# Reading a nanobody interface with an SseB domain protein

The target is an SseB N-terminal domain-containing protein from Streptomycetaceae, possibly just one domain of it. The site combines a helical surface with neighbouring strands and loops.

Target sequence: MQYTGVGDALTLLAEFRAGLVLVPQISPGGPVWTGDQGGVRWIYAFTDEAELVSFATARAHQGGVLDYLTVYGARLLDVGVPAVGVPAGVALNVAGSMPMLFPPVRGIVPDAAAVDGR

Starting nanobody: QVQLVESGGGLVQAGGSLRLSCAASGYTSSISDYGWFRQAPGKEREGVAAMFSDGGGTLYADSVKGRFTISRDKGKNTVYLQMDSLKPEDTATYYCAAASSTSKNSGFDQWGQGTQVTVSS

Structure prediction before any mutation:
């Protein structure tokens, strides 16, 4: 069987790191949205406004236009995740057809922020 | 070739405030992001706050949300951490860190020497 999981994940990670994503904010210039699931704090990120709108709609957000910033995915993993102070990762396009998680494991986030110790 | 120097630490009573400064020198045009970390004796270093300089966005550890504010002096290479409503649990050595825009595979790769903050009860 040909490699079907890890290699695809590494390619997707590289593409995520190199691309710009939209990160919703609680207020202009303020903290970004996060959510807790599975013992991990997830920073929400979206590849475009349509994905962001889908997320807002799925969470029954009725406040009109969400504030967001645009950053490289690498900055969320390398700067954002370590600053959270608890196990953290990035959740990409979670209300869309191709959601993706970047969990706090070695090879995805900086080693100091990784929690894989099984 | 960036150097970071923290200042503003000290002894303060619980409920008090301190403002830490981080002065960056050298090839500072390569810095895109700043962060504050802390380490208490016997504990691992933990993130406190980060600032994305390209978009003005911030992140805070849950333990400091609403009490600490990261900010930057426009036009100067100085980053601040305003610490209000300080608690004994905030006692730690605080480190400034910077991430270069020229390396997408490295996070915080420049670190200061640290400044001590001690909060007495």

Numbering is sequential along each chain rather than by an antibody scheme. Every structure and binding effect here is computed, not measured.

At the start, the binder's CDR1 and CDR2 meet the target helix around R75, V79 and G80, while CDR3 reaches target R17 and V79. Framework residues contact target P31, R41 and P82. Each round alters the best design so far and is compared with it.

## Round 1: K104->S

Q: Binder K104, in CDR3, makes a backbone hydrogen bond with target R17. Does K104->S do anything to predicted binding?

A: Not really, it is about neutral, and the starting design stays. S104 has no lasting target contact, and binder D62 now lies near the like-charged target D36. The lysine seems to contribute little.

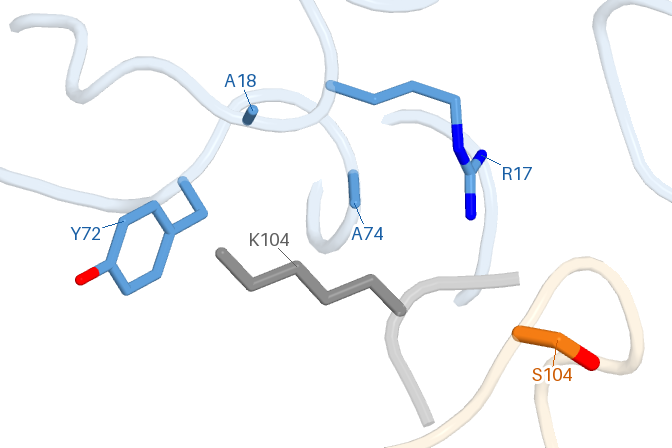
K104->S near target R17 and Y72, with the old side chain gray, the new one orange and target residues blue. Throughout, dashed lines are the polar contacts of just the one model drawn; the text follows the consensus of the predictions, so the two can differ.

## Round 2: A50->V

Q: Binder A50, in CDR2, just grazes target V79 and A83. What is the predicted consequence of A50->V?

A: Probably much weaker engagement, so A50 stays. No reliable bound arrangement emerges. Valine's branched side chain may need more room than this spot offers.

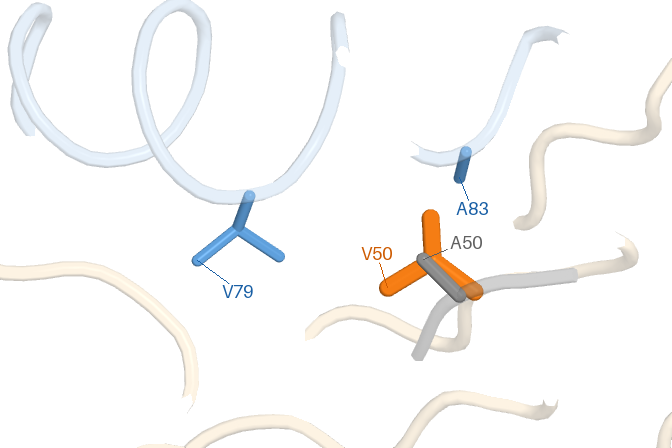
A50->V beside target V79 and A83.

## Round 3: F52->D and S106->F

Q: Binder F52 (CDR2) rests against target R75, V79 and G80, while S106 (CDR3) brushes R75 and D78. Are F52->D and S106->F tolerated without loss of predicted affinity?

A: No, much is lost, and both are dropped. The complex cannot be placed with confidence. A charge on a largely nonpolar patch is a plausible cause, though the added ring at 106 could also interfere.

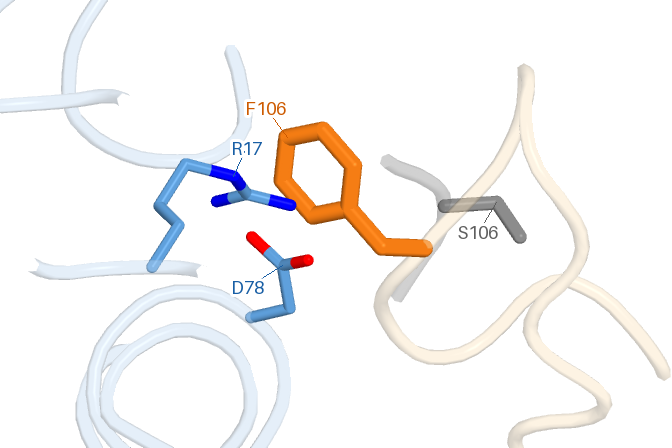
S106->F near target R17 and D78.

## Round 4: F52->W and S103->Q

Q: Binder F52 covers target R75, V79 and G80, and S103 (CDR3) lightly meets R75. Do F52->W and S103->Q change predicted binding?

A: Yes, they strengthen it, and both carry forward. W52 extends its reach to target V71 and L76 and hydrogen-bonds to the R75 backbone, while binder L59 gains target I43. Q103 makes no stable contact. The broader ring, with its NH donor, is the likelier contributor, but the swaps are not separated.

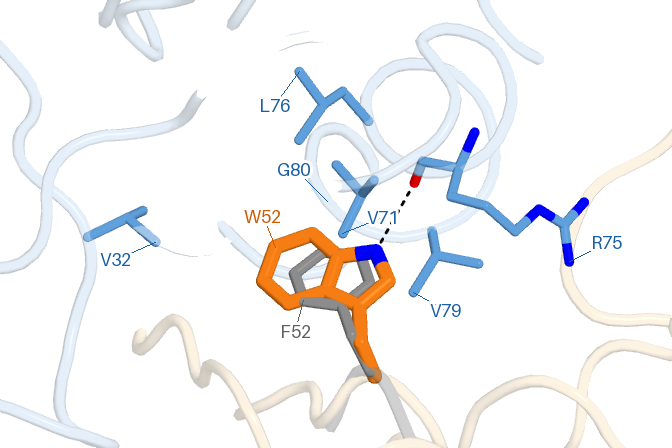
F52->W among target V71, R75, L76, V79 and G80.

## Round 5: G55->A

Q: Binder G55, in CDR2, has no consistent contact with the target. What is G55->A expected to do to engagement?

A: Probably make it much stronger, and A55 joins the best design so far. Its methyl group settles against target L69. It likely adds nonpolar contact and may also steady the loop, since alanine is less flexible than glycine.

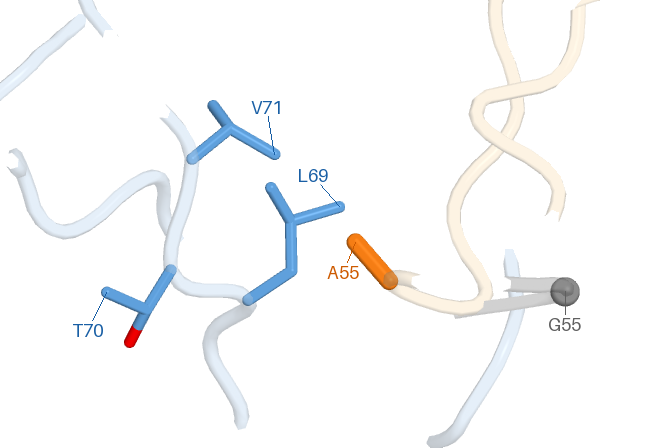
G55->A beside target L69, T70 and V71.

## Round 6: W52->S and T58->H

Q: Binder W52 now spans target V32, L69, V71 and the helix around R75. T58, also in CDR2, pairs its backbone with target G30 and V32. Are W52->S and T58->H tolerated in the prediction?

A: No, expected affinity falls sharply, and neither is kept. No dependable complex forms in the model. Serine presumably leaves the ring's patch uncovered, and histidine may disturb the backbone pairing.

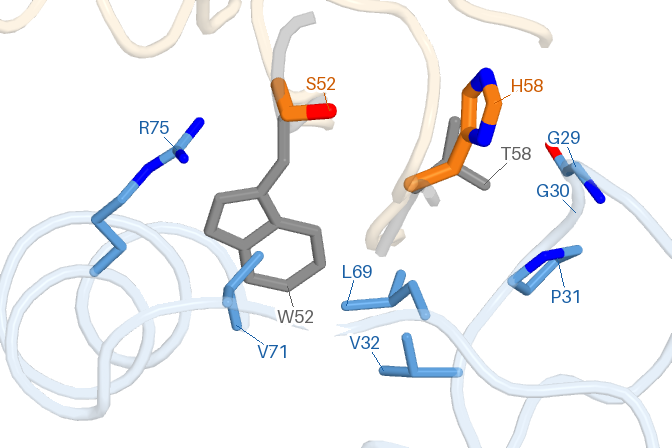
W52->S and T58->H near target G30, V32, V71 and R75.

## Round 7: G107->Y

Q: Binder G107, in CDR3, only skims target D78. Does G107->Y affect computed binding?

A: Yes, it strengthens it, and Y107 is adopted. The ring lies against target D78 and P110, a natural pairing since aromatics stack well on proline. Binder S32 and S101 also gain contacts with target R75, and Q103 hydrogen-bonds to target Y72, suggesting that the loops seat better.

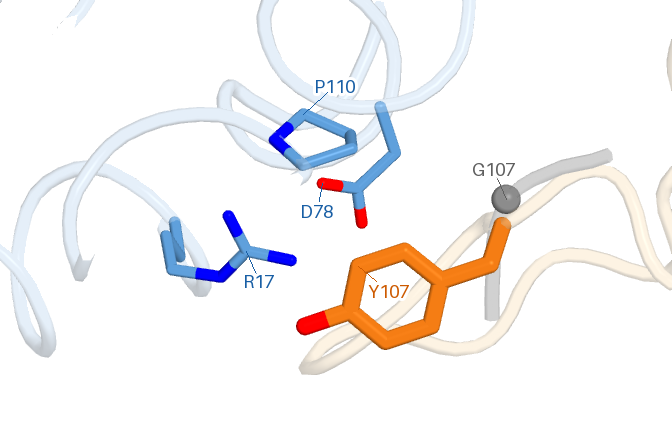
G107->Y near target R17, D78 and P110.

## Round 8: W52->F and Q103->D

Q: Binder W52 covers the helix and hydrogen-bonds to the target R75 backbone, and Q103 lies against and bonds to target Y72. What is the predicted consequence of W52->F with Q103->D?

A: Probably far weaker engagement, so both are discarded. F52 keeps target L76, V79 and G80 but loses V32, V71 and R75, and D103 leaves Y72. Binder G56 also lets go of target Q25, and S101 of R75. Phenylalanine is smaller and lacks the NH donor, although the aspartate may share the blame.

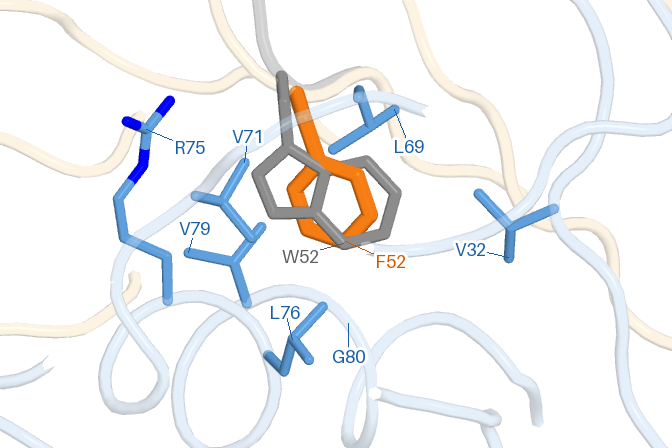
W52->F among target V32, V71, R75, L76 and V79.

## Round 9: D54->Y and G56->R

Q: In CDR2, binder D54 forms a salt bridge with target R75, and G56 makes backbone hydrogen bonds with Q25 and G29. Are D54->Y and G56->R tolerated without loss of modelled affinity?

A: No, the loss is large, and both are dropped. The binder finds no trustworthy position. Tyrosine cannot form the salt bridge, and arginine may crowd a closely fitting turn.

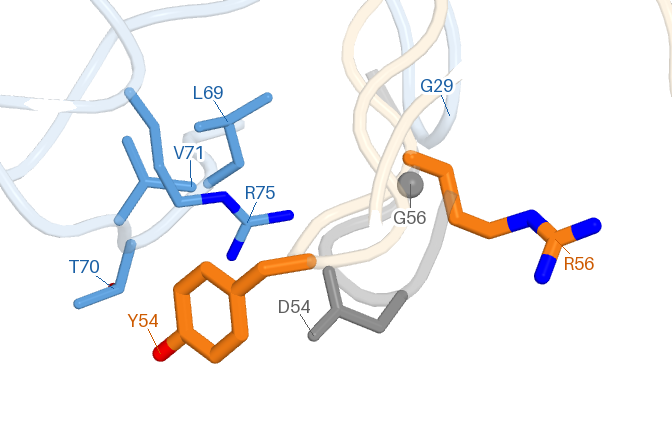
D54->Y and G56->R near target G29, L69 and R75.

## Round 10: W52->E

Q: Binder W52 contacts target V32, V71, R75, L76, V79 and G80. Does W52->E alter predicted binding?

A: Yes, it weakens it greatly, and W52 stays. The bound arrangement becomes uncertain. This swap isolates position 52: even with R75 nearby, an acid apparently cannot replace a broad ring over nonpolar residues.

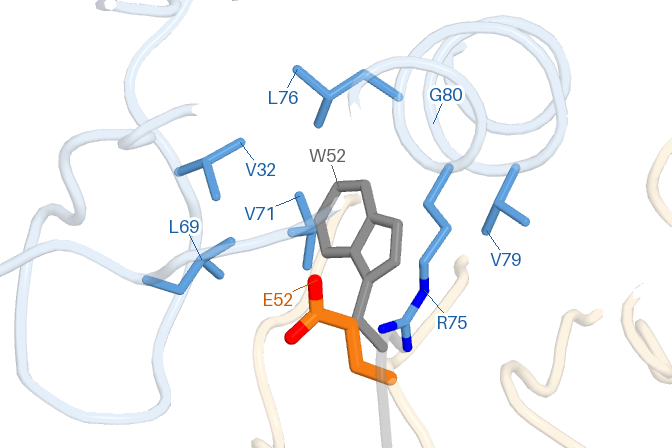
W52->E among target V71, R75, L76 and V79.

## Round 11: D54->W

Q: Binder D54 pairs its charge with target R75. What is D54->W expected to do to engagement?

A: Probably weaken it severely, so D54 remains. No convincing complex results. As with tyrosine in round 9, lost charge pairing, added bulk or both could be responsible.

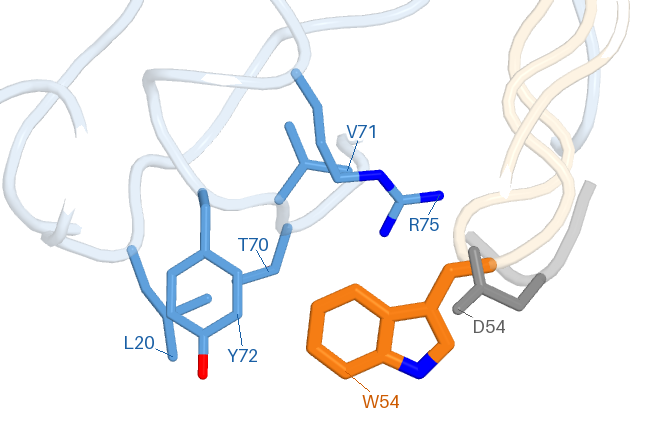
D54->W near target V71, Y72 and R75.

## Round 12: W52->D and T58->V

Q: Binder W52 lies across the target's V71 and R75 helix, and T58 shares backbone hydrogen bonds with target G30 and V32. Are W52->D and T58->V tolerated in the model?

A: No, predicted affinity drops steeply, and neither is retained. The binder's placement is unreliable. Round 10 suggests an acid at 52 could account for this, so little is learned about valine at 58.

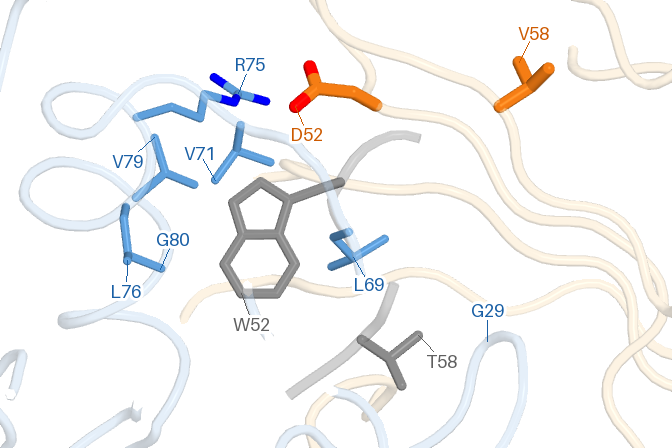
W52->D and T58->V near target G29, V71, R75 and V79.

## Round 13: S53->R and Y107->F

Q: Binder S53 (CDR2) grazes target R75, and Y107 sits against target D78 and P110. Do S53->R and Y107->F change computed binding?

A: Yes, they weaken it greatly, and both are set aside. F107 keeps the same partners and R53 still only grazes R75, but binder D54 loses its salt bridge and G56 its bond to target Q25. A positive charge near R75 may unsettle CDR2, though the missing hydroxyl at 107 could also matter.

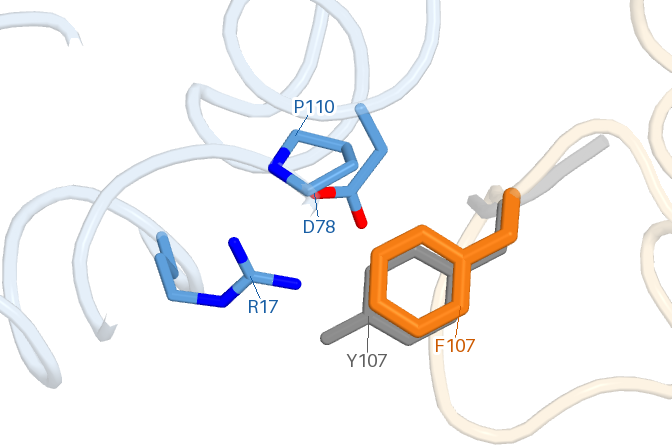
Y107->F near target R17, D78 and P110.

## Round 14: S53->P and F108->Y

Q: Binder S53 brushes target R75, and F108 (CDR3) leans on target V79. What is the predicted consequence of S53->P with F108->Y?

A: Probably stronger engagement, and both carry forward. Y108 hydrogen-bonds to the target V79 backbone and also meets P82. P53 has no lasting contact, and binder S32 loses its backbone bond with target R75. The new hydroxyl may anchor CDR3 and proline may stiffen CDR2, but their shares are unknown.

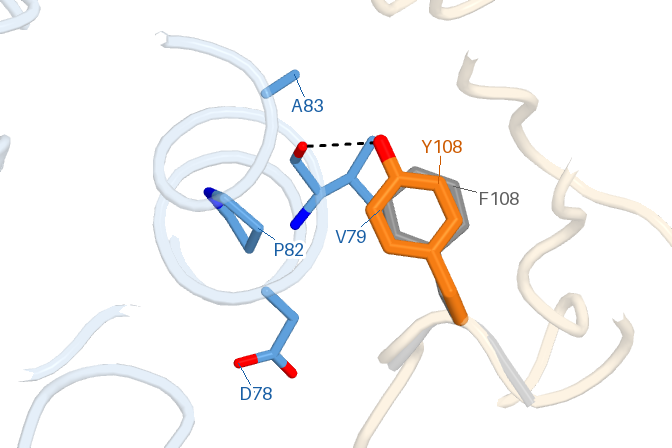
F108->Y beside target V79, P82 and A83.

## Round 15: G57->V and A99->I

Q: Binder G57 (CDR2) skims target Q25, G29, G30 and L69, and A99 (CDR3) skims V79. Are G57->V and A99->I tolerated without loss of predicted affinity?

A: No, much is lost, and the small residues stay. The model settles on no credible complex. Either branched side chain may be too large for its gap.

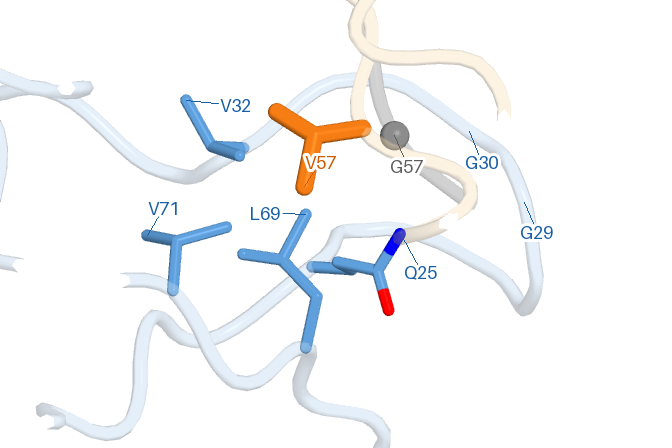
G57->V near target Q25, G29, G30 and L69.

## Round 16: D33->F

Q: Binder D33, in CDR1, forms a salt bridge with target R75 and touches V79. Does D33->F affect predicted binding?

A: Yes, it weakens it greatly, and D33 is kept. No secure binding position appears. Phenylalanine might suit V79, but it removes a charge partner for R75 and probably crowds the helix.

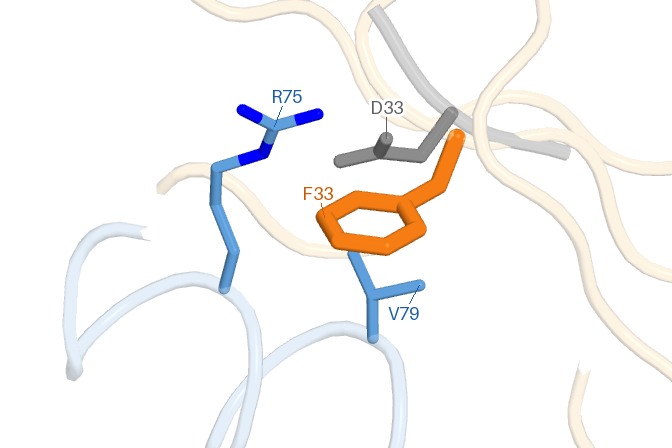
D33->F beside target R75 and V79.

## Round 17: A55->D

Q: Binder A55 nestles against target L69. What is A55->D expected to do to engagement?

A: Probably weaken it sharply, so A55 stays. The complex is no longer reliably placed. Pressing a carboxylate against leucine likely costs hydration with little return, which fits the gain from a methyl group in round 5.

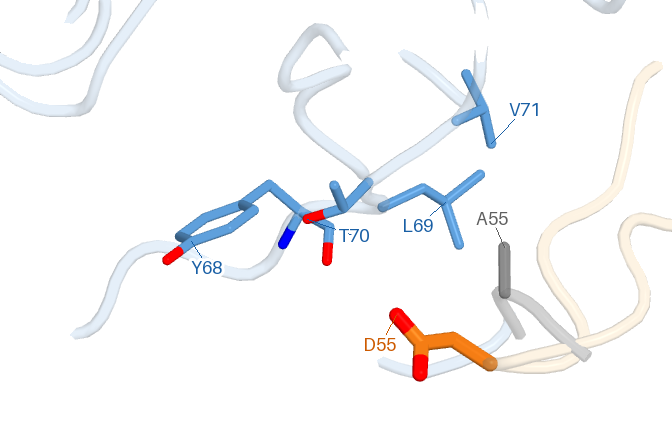
A55->D near target Y68, L69 and V71.

## The overall best design

The design from round 14 comes out on top, carrying F52->W, S53->P, G55->A, S103->Q, G107->Y and F108->Y. It is predicted to bind far better than the start, with a confidently modelled interface.

Final nanobody: QVQLVESGGGLVQAGGSLRLSCAASGYTSSISDYGWFRQAPGKEREGVAAMWPDAGGTLYADSVKGRFTISRDKGKNTVYLQMDSLKPEDTATYYCAAASSTQKNSYYDQWGQGTQVTVSS

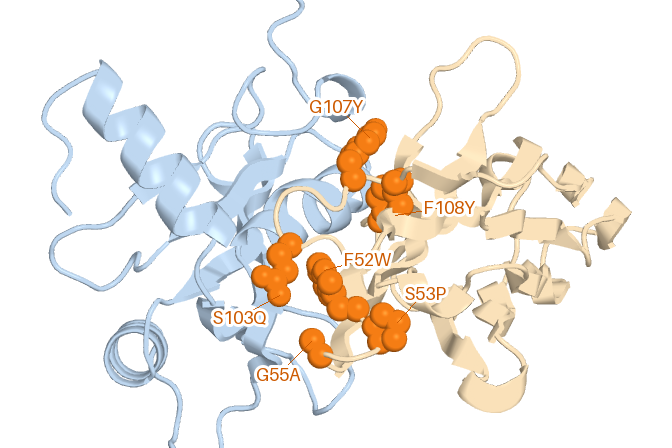
The whole final complex, with the target pale blue, the binder pale orange and side chains that differ from the start as orange spheres.

## What this target wants

The predictions favor a broad aromatic at binder position 52, with tryptophan covering target V32, V71 and the helix from R75 to G80. They favor aspartates at 33 and 54 to pair with target R75, and alanine at 55 against L69. In CDR3, they favor tyrosine at 107 against target D78 and P110. Tyrosine at 108, bonding to the V79 backbone, also looks useful, though it arrives only alongside P53. Throughout the final model, binder T58 and L59 hold the target's V32 region.

They argue against acids at 52 or 55, aromatics at 33 or 54, and valine at 50. Enlarging 56, 57 or 99, or placing arginine at 53, looks risky, but that evidence comes only from paired swaps.